The binder covered a largely helical surface of the ribonuclease VapC from an Omnitrophica bacterium, where aromatic and aliphatic side chains lay among charged ones. Both the structures and the changes in binding described here were computed by a model that rated predicted interfaces, and none was measured.

Target sequence: MSAIVIDASVAVKWFLPEIHAEAAGRVLKSRRKLLAPDLIWAEIGNTLWKKNLRREITLKESHEILQDFLRFPLHICSSKALLNTAWSLAIQHNISVYDSLYLALAIGSDCCLITADRKFYESLRGKAIGKKVVWVEDAK

Starting binder: MSDDDDDDDDDDEWDEVFRFLIPRLLSRLVERFASSRKIDIEELKRTFAVVRVLAEDDEELREEVKAVFEDFFAEIERRQQ

Predicted complex (target, then binder):
């Protein structure tokens, strides 16, 4: 019934044993409807490319993770449809347009954005809009 | 004569995700363990923590995961020399 927006910082942890991976797993286990802007595909691809470049994962592992991620039942929203709201949020809160696309989707869908990006999360603390952003360890 | 399976299709999608994700995580761990004498214990613990969460409501998967986990730690104990 309830929906959530997830970003790449959370989604990567479903496949890689990084810090907060257990919390990200609980988000996945909740079986909530998962929303994301279409940007998430490029962000996951770039993350896997960087990890392979740094030899943190093999090419085989990166390809398998990419294919596995593409099988997830994500409900994708067009970045074009989100752009006006995202741009306004970016200007208003001095955050990147990329991060603002996730926030715009959460607002438009009347749900929370769950993130494991500490800097992004902290940059919104104390602001009314920050109530839409939930730290991955605090997700229900 | 109506079926009471209004949400079954969504549950089937999630069941499919868990059915492929758990074995993939374990298989990747097995491959790393087989190909390296250096085992990152924190990586191993984090992987099993995730897998336990994903499997916790499925009794058959939970028992399978438990057995794999026990095998890994037994082998690690043998290699700690």
């Amino acid at each position: 019934m309830s929906a959530i927006v997830i970003d790449a910082s959370v989604a990567v942890k479903w496949f890689l044993p990084e810090i907060h991976a257990e919390a990200a797993g609980r988000v996945l286990k909740s079986r909530r409807k998962l929303l994301a802007p279409d940007l998430i595909w490029a962000e996951i691809g770039n993350t896997l490319w960087k990890k392979n470049l740094r030899r943190e994962i093999t090419l085989k592992e990166s390809h398998e993770i990419l294919q596995d991620f593409l099988r997830f039942p994500l409900h994708i929203c067009s970045s074009k449809a989100l752009l006006n709201t995202a741009w306004s949020l970016a200007i208003q809160h001095n955050i990147s347009v990329y991060d603002s696309l996730y926030l715009a989707l959460a607002i438009g869908s009347d749900c929370c954005l769950i993130t494991a990006d500490r800097k992004f999360y902290e940059s919104l603390r104390g602001k009314a809009i920050g109530k839409k952003v939930v730290w991955v360890e605090d997700a229900k | 004569m109506s079926d009471d399976d209004d949400d079954d299709d969504d549950d089937d999608e999630w069941d499919e995700v868990f059915r492929f994700l758990i074995p993939r995580l374990l298989s990747r761990l097995v491959e790393r363990f087989a190909s390296s004498r250096k085992i990152d214990i924190e990586e191993l613990k984090r992987t099993f923590a995730v897998v336990r969460v994903l499997a916790e409501d499925d009794e058959e998967l939970r028992e399978e995961v438990k057995a794999v986990f026990e095998d890994f730690f037994a082998e690690i104990e043998r290699r700690q020399q």

The 81-residue binder approached the target with two helices, the first around positions 11 to 32 and the second around 43 to 56. Each mutant was built on the current lead, initially the starting design, and compared with it.

## E31R and R32K

On the first helix, binder E31 formed a salt bridge with target K60, while binder R32 paired with target E61 and hydrogen-bonded to the backbone of target E56. Mutating them to arginine and lysine left predicted affinity about the same, and the lead was kept. The new arginine paired with target E64, but the lysine only grazed target E61. One charge pair may have compensated for those lost.

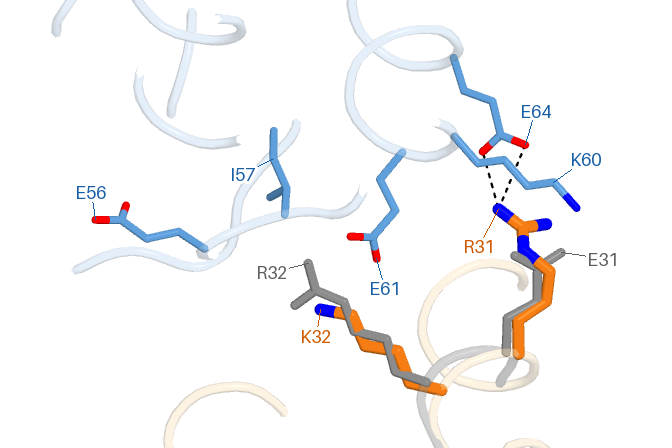
R32K and E31R near target E56, K60, E61 and E64, with old side chains gray, new ones orange and target residues blue. Throughout, dashed lines are the polar contacts of just the one model drawn; only those that persist from model to model count as bonds in the text.

## V17L, F18D and F20Y

This mutant altered a hydrophobic stretch of the first helix, where V17 touched target F72 and P73, F18 touched target L28, K29 and R31, and F20 touched target D68, R71 and F72. It was a poorer predicted binder and could not be docked reliably. Placing a carboxylate against target L28 was a plausible cost, although the mutations could not be separated.

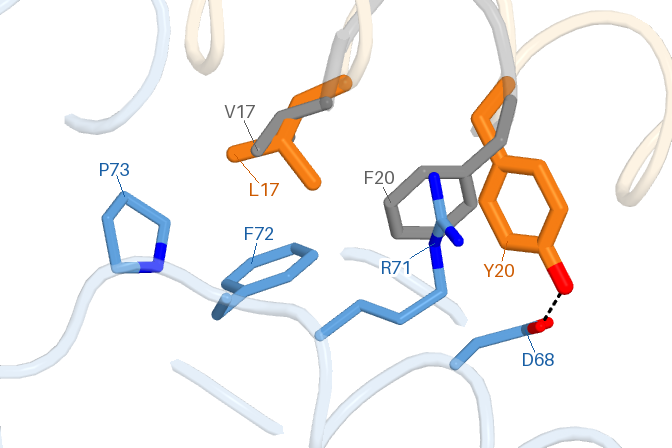
F20Y and V17L beside target D68, R71, F72 and P73.

## E43V and T47V

On the second helix, E43 rested against target P17 and T47 just reached it. With valine at both positions, predicted affinity was lower and the binder's placement became uncertain. The contacts offered no explanation, although valine's weak preference for helices may have contributed.

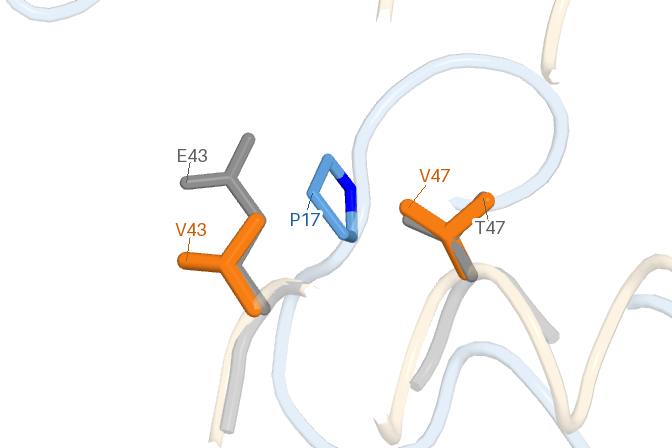
E43V and T47V near target P17.

## V17T

Binder V17, lying against target F72 and P73, was replaced by the similarly shaped but polar threonine. Predicted affinity was essentially unchanged, and valine stayed. Threonine kept the same partners, and binder D11 gained a backbone hydrogen bond with target R31. The site apparently tolerated a hydroxyl group.

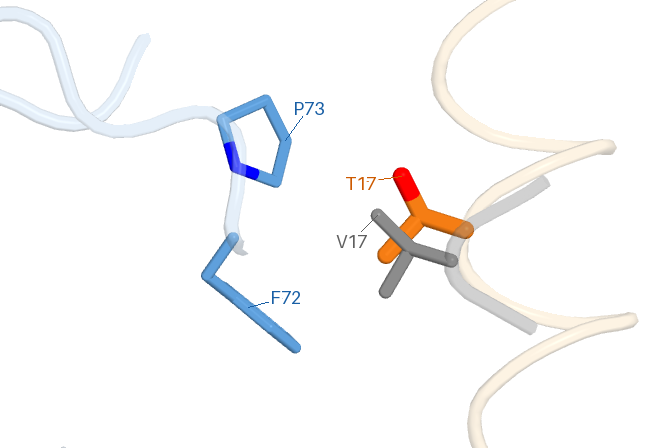
V17T against target F72 and P73.

## V50L

Binder V50, on the second helix, touched only target A21 before its mutation to leucine. The mutant was a better predicted binder and became the current lead. Leucine kept that contact and reached target W14 and P17, probably filling hydrophobic space that valine was too short to occupy. Binder L25 and T47 also settled against target P17, while binder E43 moved off it.

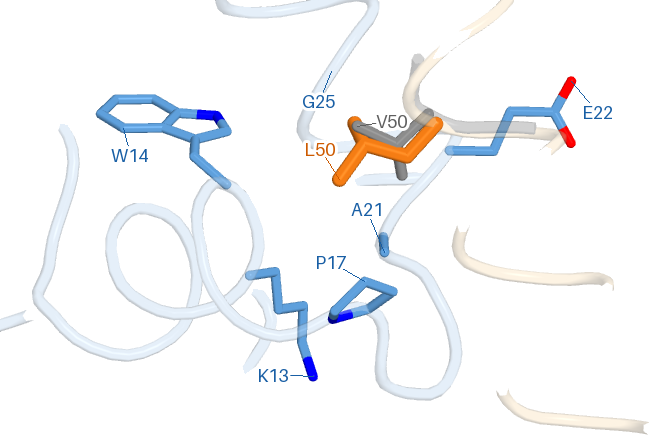
V50L among target W14, P17, A21 and E22.

## D15L and R46M

Two charged binder residues were made nonpolar: D15, which formed a salt bridge with target R31, and R46, which lay against target P17 and E18. The result was a poorer predicted binder. Methionine preserved the arginine's contacts, but leucine found no lasting partner, and binder F20 and L50 lost target F72 and P17, respectively. Leaving target R31 without this polar partner may have been part of the cost.

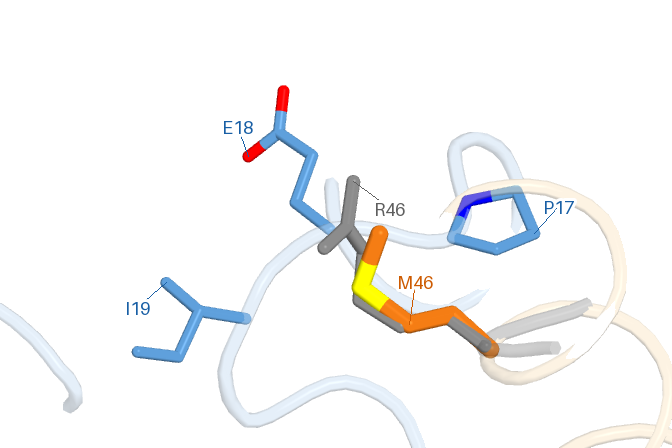
R46M beside target P17, E18 and I19.

## D15N

Binder D15, the salt-bridge partner of target R31, was changed to its amide counterpart. Predicted affinity held steady, and the mutation was not adopted. Asparagine hydrogen-bonded to the same arginine, and binder R28 gained a salt bridge with target D68. A neutral hydrogen-bonding group thus seemed sufficient at position 15.

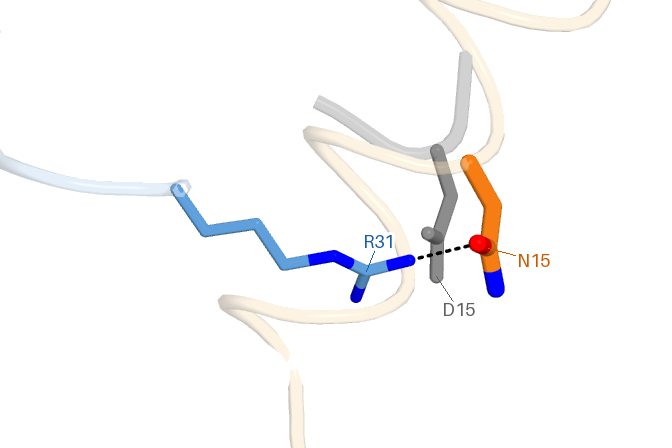
D15N next to target R31.

## R32Y, V53I and L54D

Before these mutations, binder R32 engaged target E56 and E61, binder V53 lay on target E22, G25 and R26, and binder L54 touched target K29. Predicted affinity was much lower, and no dependable complex emerged. Removing a salt bridge while charging a hydrophobic position could have disturbed both helices, but no single mutation could be blamed.

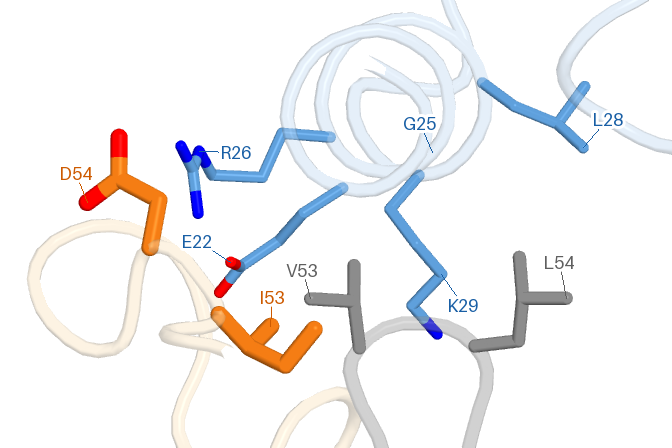
V53I and L54D laid onto the earlier design's pose, near target E22, G25, R26, L28 and K29.

## R46D and V53Q

Along the second helix, R46 contacted target P17 and E18, and V53 contacted target E22, G25 and R26. Substituting aspartate and glutamine gave a poorer predicted binder. Aspartate added a hydrogen bond to the backbone of target I19, glutamine shifted from target E22 to K29, and binder F20 lost target F72. Repulsion between the aspartate and target E18, or less snug packing by glutamine, may have outweighed the new bond.

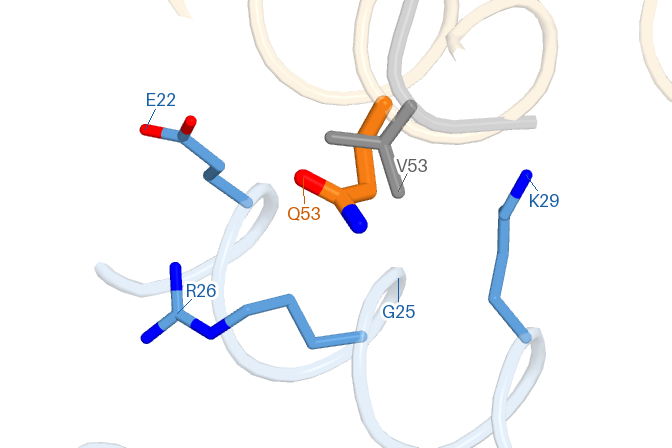
V53Q beside target E22, G25, R26 and K29.

## V17L and F20W

Both mutations enlarged first-helix residues, V17 facing target F72 and P73, and F20 facing target D68, R71 and F72. Predicted affinity was higher, and this mutant took over as the current lead. The new side chains kept their partners, binder L21 reached target F72, and binder R28 paired with target E64, although binder W14 lost target P73. The larger residues probably covered this patch more fully, but neither was tested alone. The result also suggested that V17L had not by itself caused the earlier decline with F18D and F20Y.

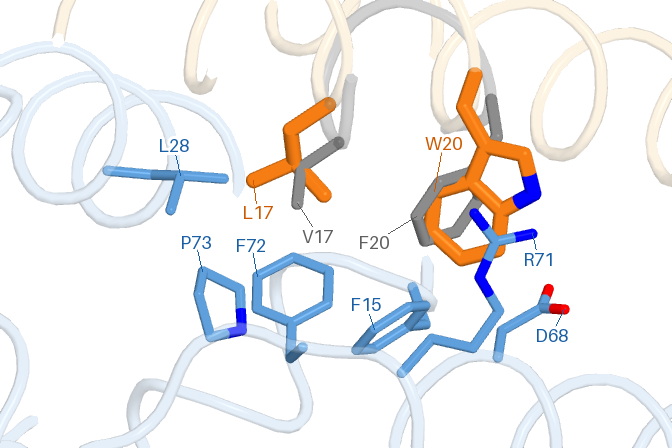
F20W and V17L near target F15, D68, R71, F72 and P73.

## F18Y, R32T and V53Y

In the lead, F18 lay against target L28 and K29, R32 bonded to target E56 and E61, and V53 sat on target E22, G25, R26 and K29. The triple mutant was a far poorer predicted binder, and its orientation on the target was unresolved. Threonine could not have preserved the salt bridge, and tyrosine may have been too bulky opposite target G25, but these explanations remained conjecture.

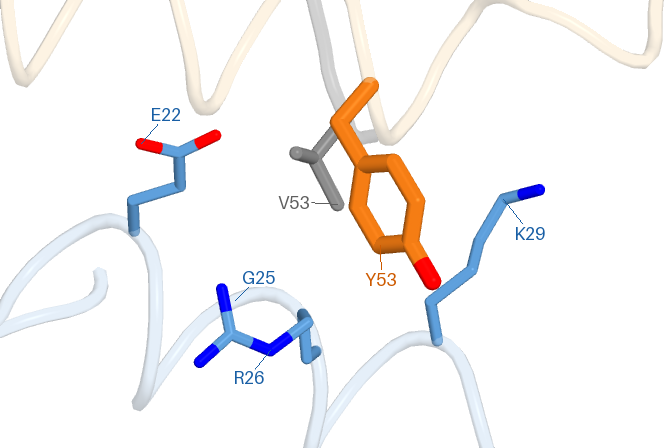
V53Y near target E22, G25, R26 and K29.

## L50F

Binder L50, by then resting on target W14, was enlarged to phenylalanine. Predicted affinity was lower, even though the ring retained that contact and added target G25. Together with the valine result, this suggested a space that suited leucine's size and flexibility better than a rigid ring.

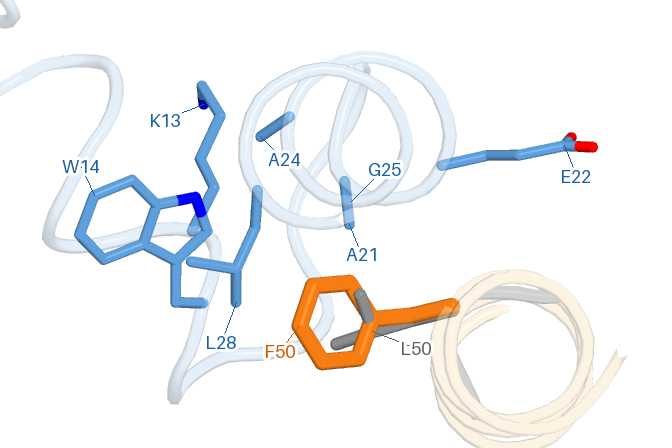
L50F among target W14, A21, G25 and L28.

## L25M and R28Y

On the first helix, L25 touched target F15, while R28 lay on target I65 and formed salt bridges with target E64 and D68. Methionine and tyrosine in their places made a poorer predicted binder. Methionine moved to target W14, and binder W20 lost target F72. Tyrosine hydrogen-bonded to target D68 and the backbone of target E64 and I65, but these neutral bonds may not have replaced a positive charge on an acidic patch.

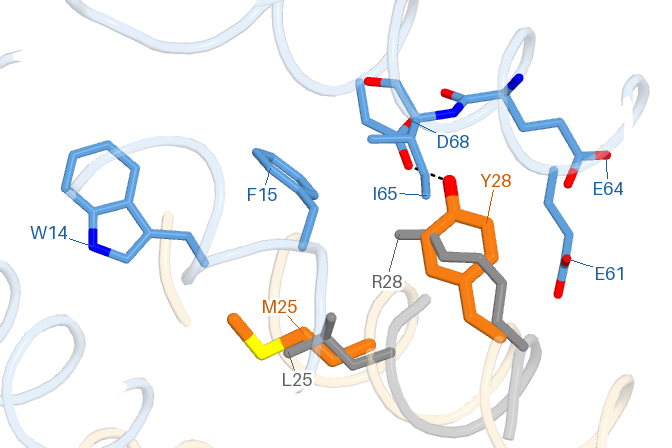
R28Y and L25M near target W14, F15, E64, I65 and D68.

## L21V

Binder L21, which spanned target F15 and F72, was shortened to valine. Predicted affinity came out lower. Valine reached only target F15, and binder R28 lost its salt bridge with target E64. Leucine's extra length probably helped to fill the space between the two rings.

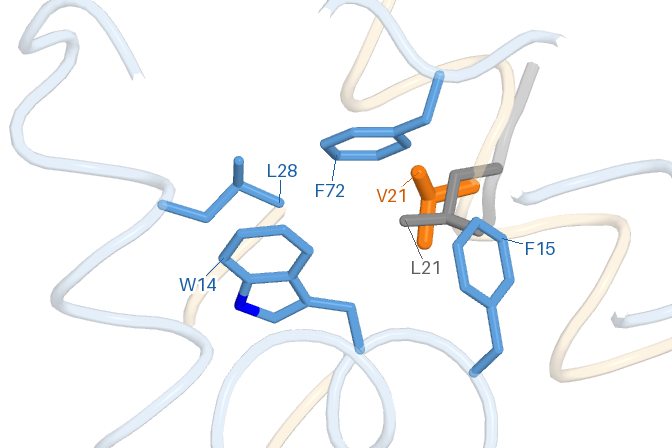
L21V beside target W14, F15, L28 and F72.

## R46Y and L50S

These second-helix mutations replaced R46, which ran along target P17, E18 and I19, and L50, which touched target W14. The mutant was a poorer predicted binder. Tyrosine kept all the arginine's partners, whereas serine lost target W14 and touched P17 instead. A small polar residue at position 50 was the likelier cause, given the earlier sensitivity of that site.

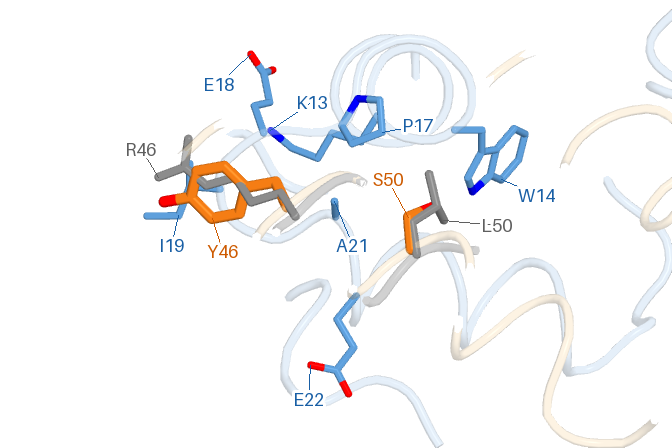
R46Y and L50S near target W14, P17, E18 and I19.

## L25I

Binder L25, in contact with target F15, was exchanged for its isomer isoleucine. Predicted affinity hardly moved, and leucine was retained. Isoleucine left target F15 and only brushed target W14, so the original contact seemed to contribute little by itself.

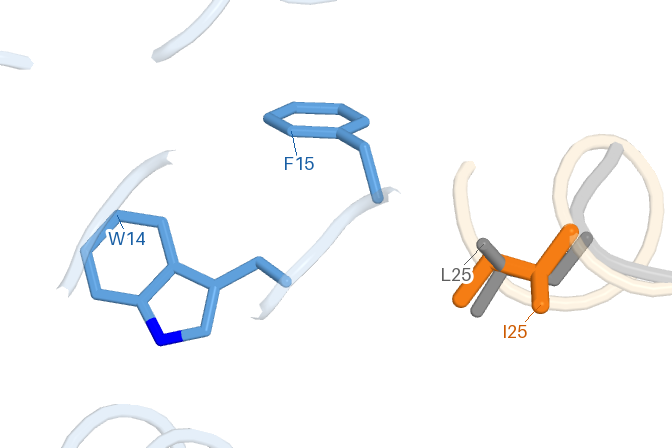
L25I near target W14 and F15.

## D15N, F18Y and R46Y

In the lead, D15 paired with target R31, F18 lay on target L28 and K29, and R46 lay on target P17, E18 and I19. Combining these mutations produced a better predicted binder, which became the current lead. Asparagine hydrogen-bonded to target R31, and both tyrosines kept their predecessors' packing. Binder Y18 added hydrogen bonds to target R31 and the backbone of target L28. Binder L25 and L50 regained target P17, while binder W20 and L21 lost target F72.

The bonds made by Y18 were an attractive explanation, but neither tyrosine was tested alone. Both had appeared in poorer predicted binders, which suggested that the accompanying mutations had been responsible there.

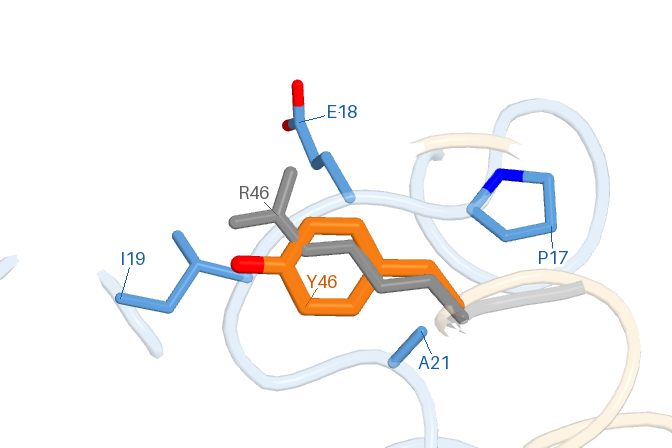
R46Y beside target P17, E18, I19 and A21.

## The resulting design

The best design carried D15N, V17L, F18Y, F20W, R46Y and V50L. It was a far better predicted binder than the starting design, and its interface was modelled with confidence.

Final binder: MSDDDDDDDDDDEWNELYRWLIPRLLSRLVERFASSRKIDIEELKYTFALVRVLAEDDEELREEVKAVFEDFFAEIERRQQ

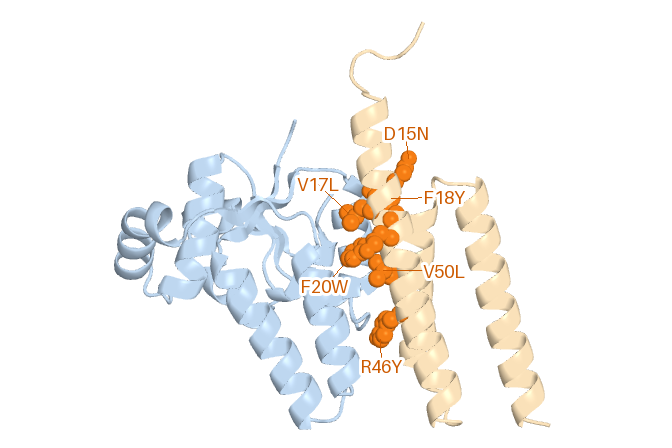
The final complex, with the target pale blue, the binder pale orange and side chains that differ from the start shown as orange spheres.

## What the predictions favored

The predictions favored hydrophobic side chains of well-matched size at the center of the interface. The clearest cases were leucine at binder position 50, against target W14 and P17, and leucine at 21, against target F15. Valine was less favorable at both, as was phenylalanine at 50. Leucine at 17, over target F72 and P73, and tryptophan at 20, over target F15, D68 and R71, were favored as a pair, while position 25 accepted leucine or isoleucine.

At the margins, the predictions favored a combination of asparagine at binder position 15 and tyrosine at 18, both hydrogen-bonded to target R31, with tyrosine at 46 along the target loop from P17 to I19. They also supported keeping positive charge at binder positions 28 and 32, facing target D68 and E61, and a compact valine at 53, opposite target G25.

The changes to avoid, on evidence from combined mutants only, were removing those positive charges, placing aspartate at binder position 18, 46 or 54, and introducing leucine at 15, serine at 50, larger residues at 53 or valines at 43 and 47.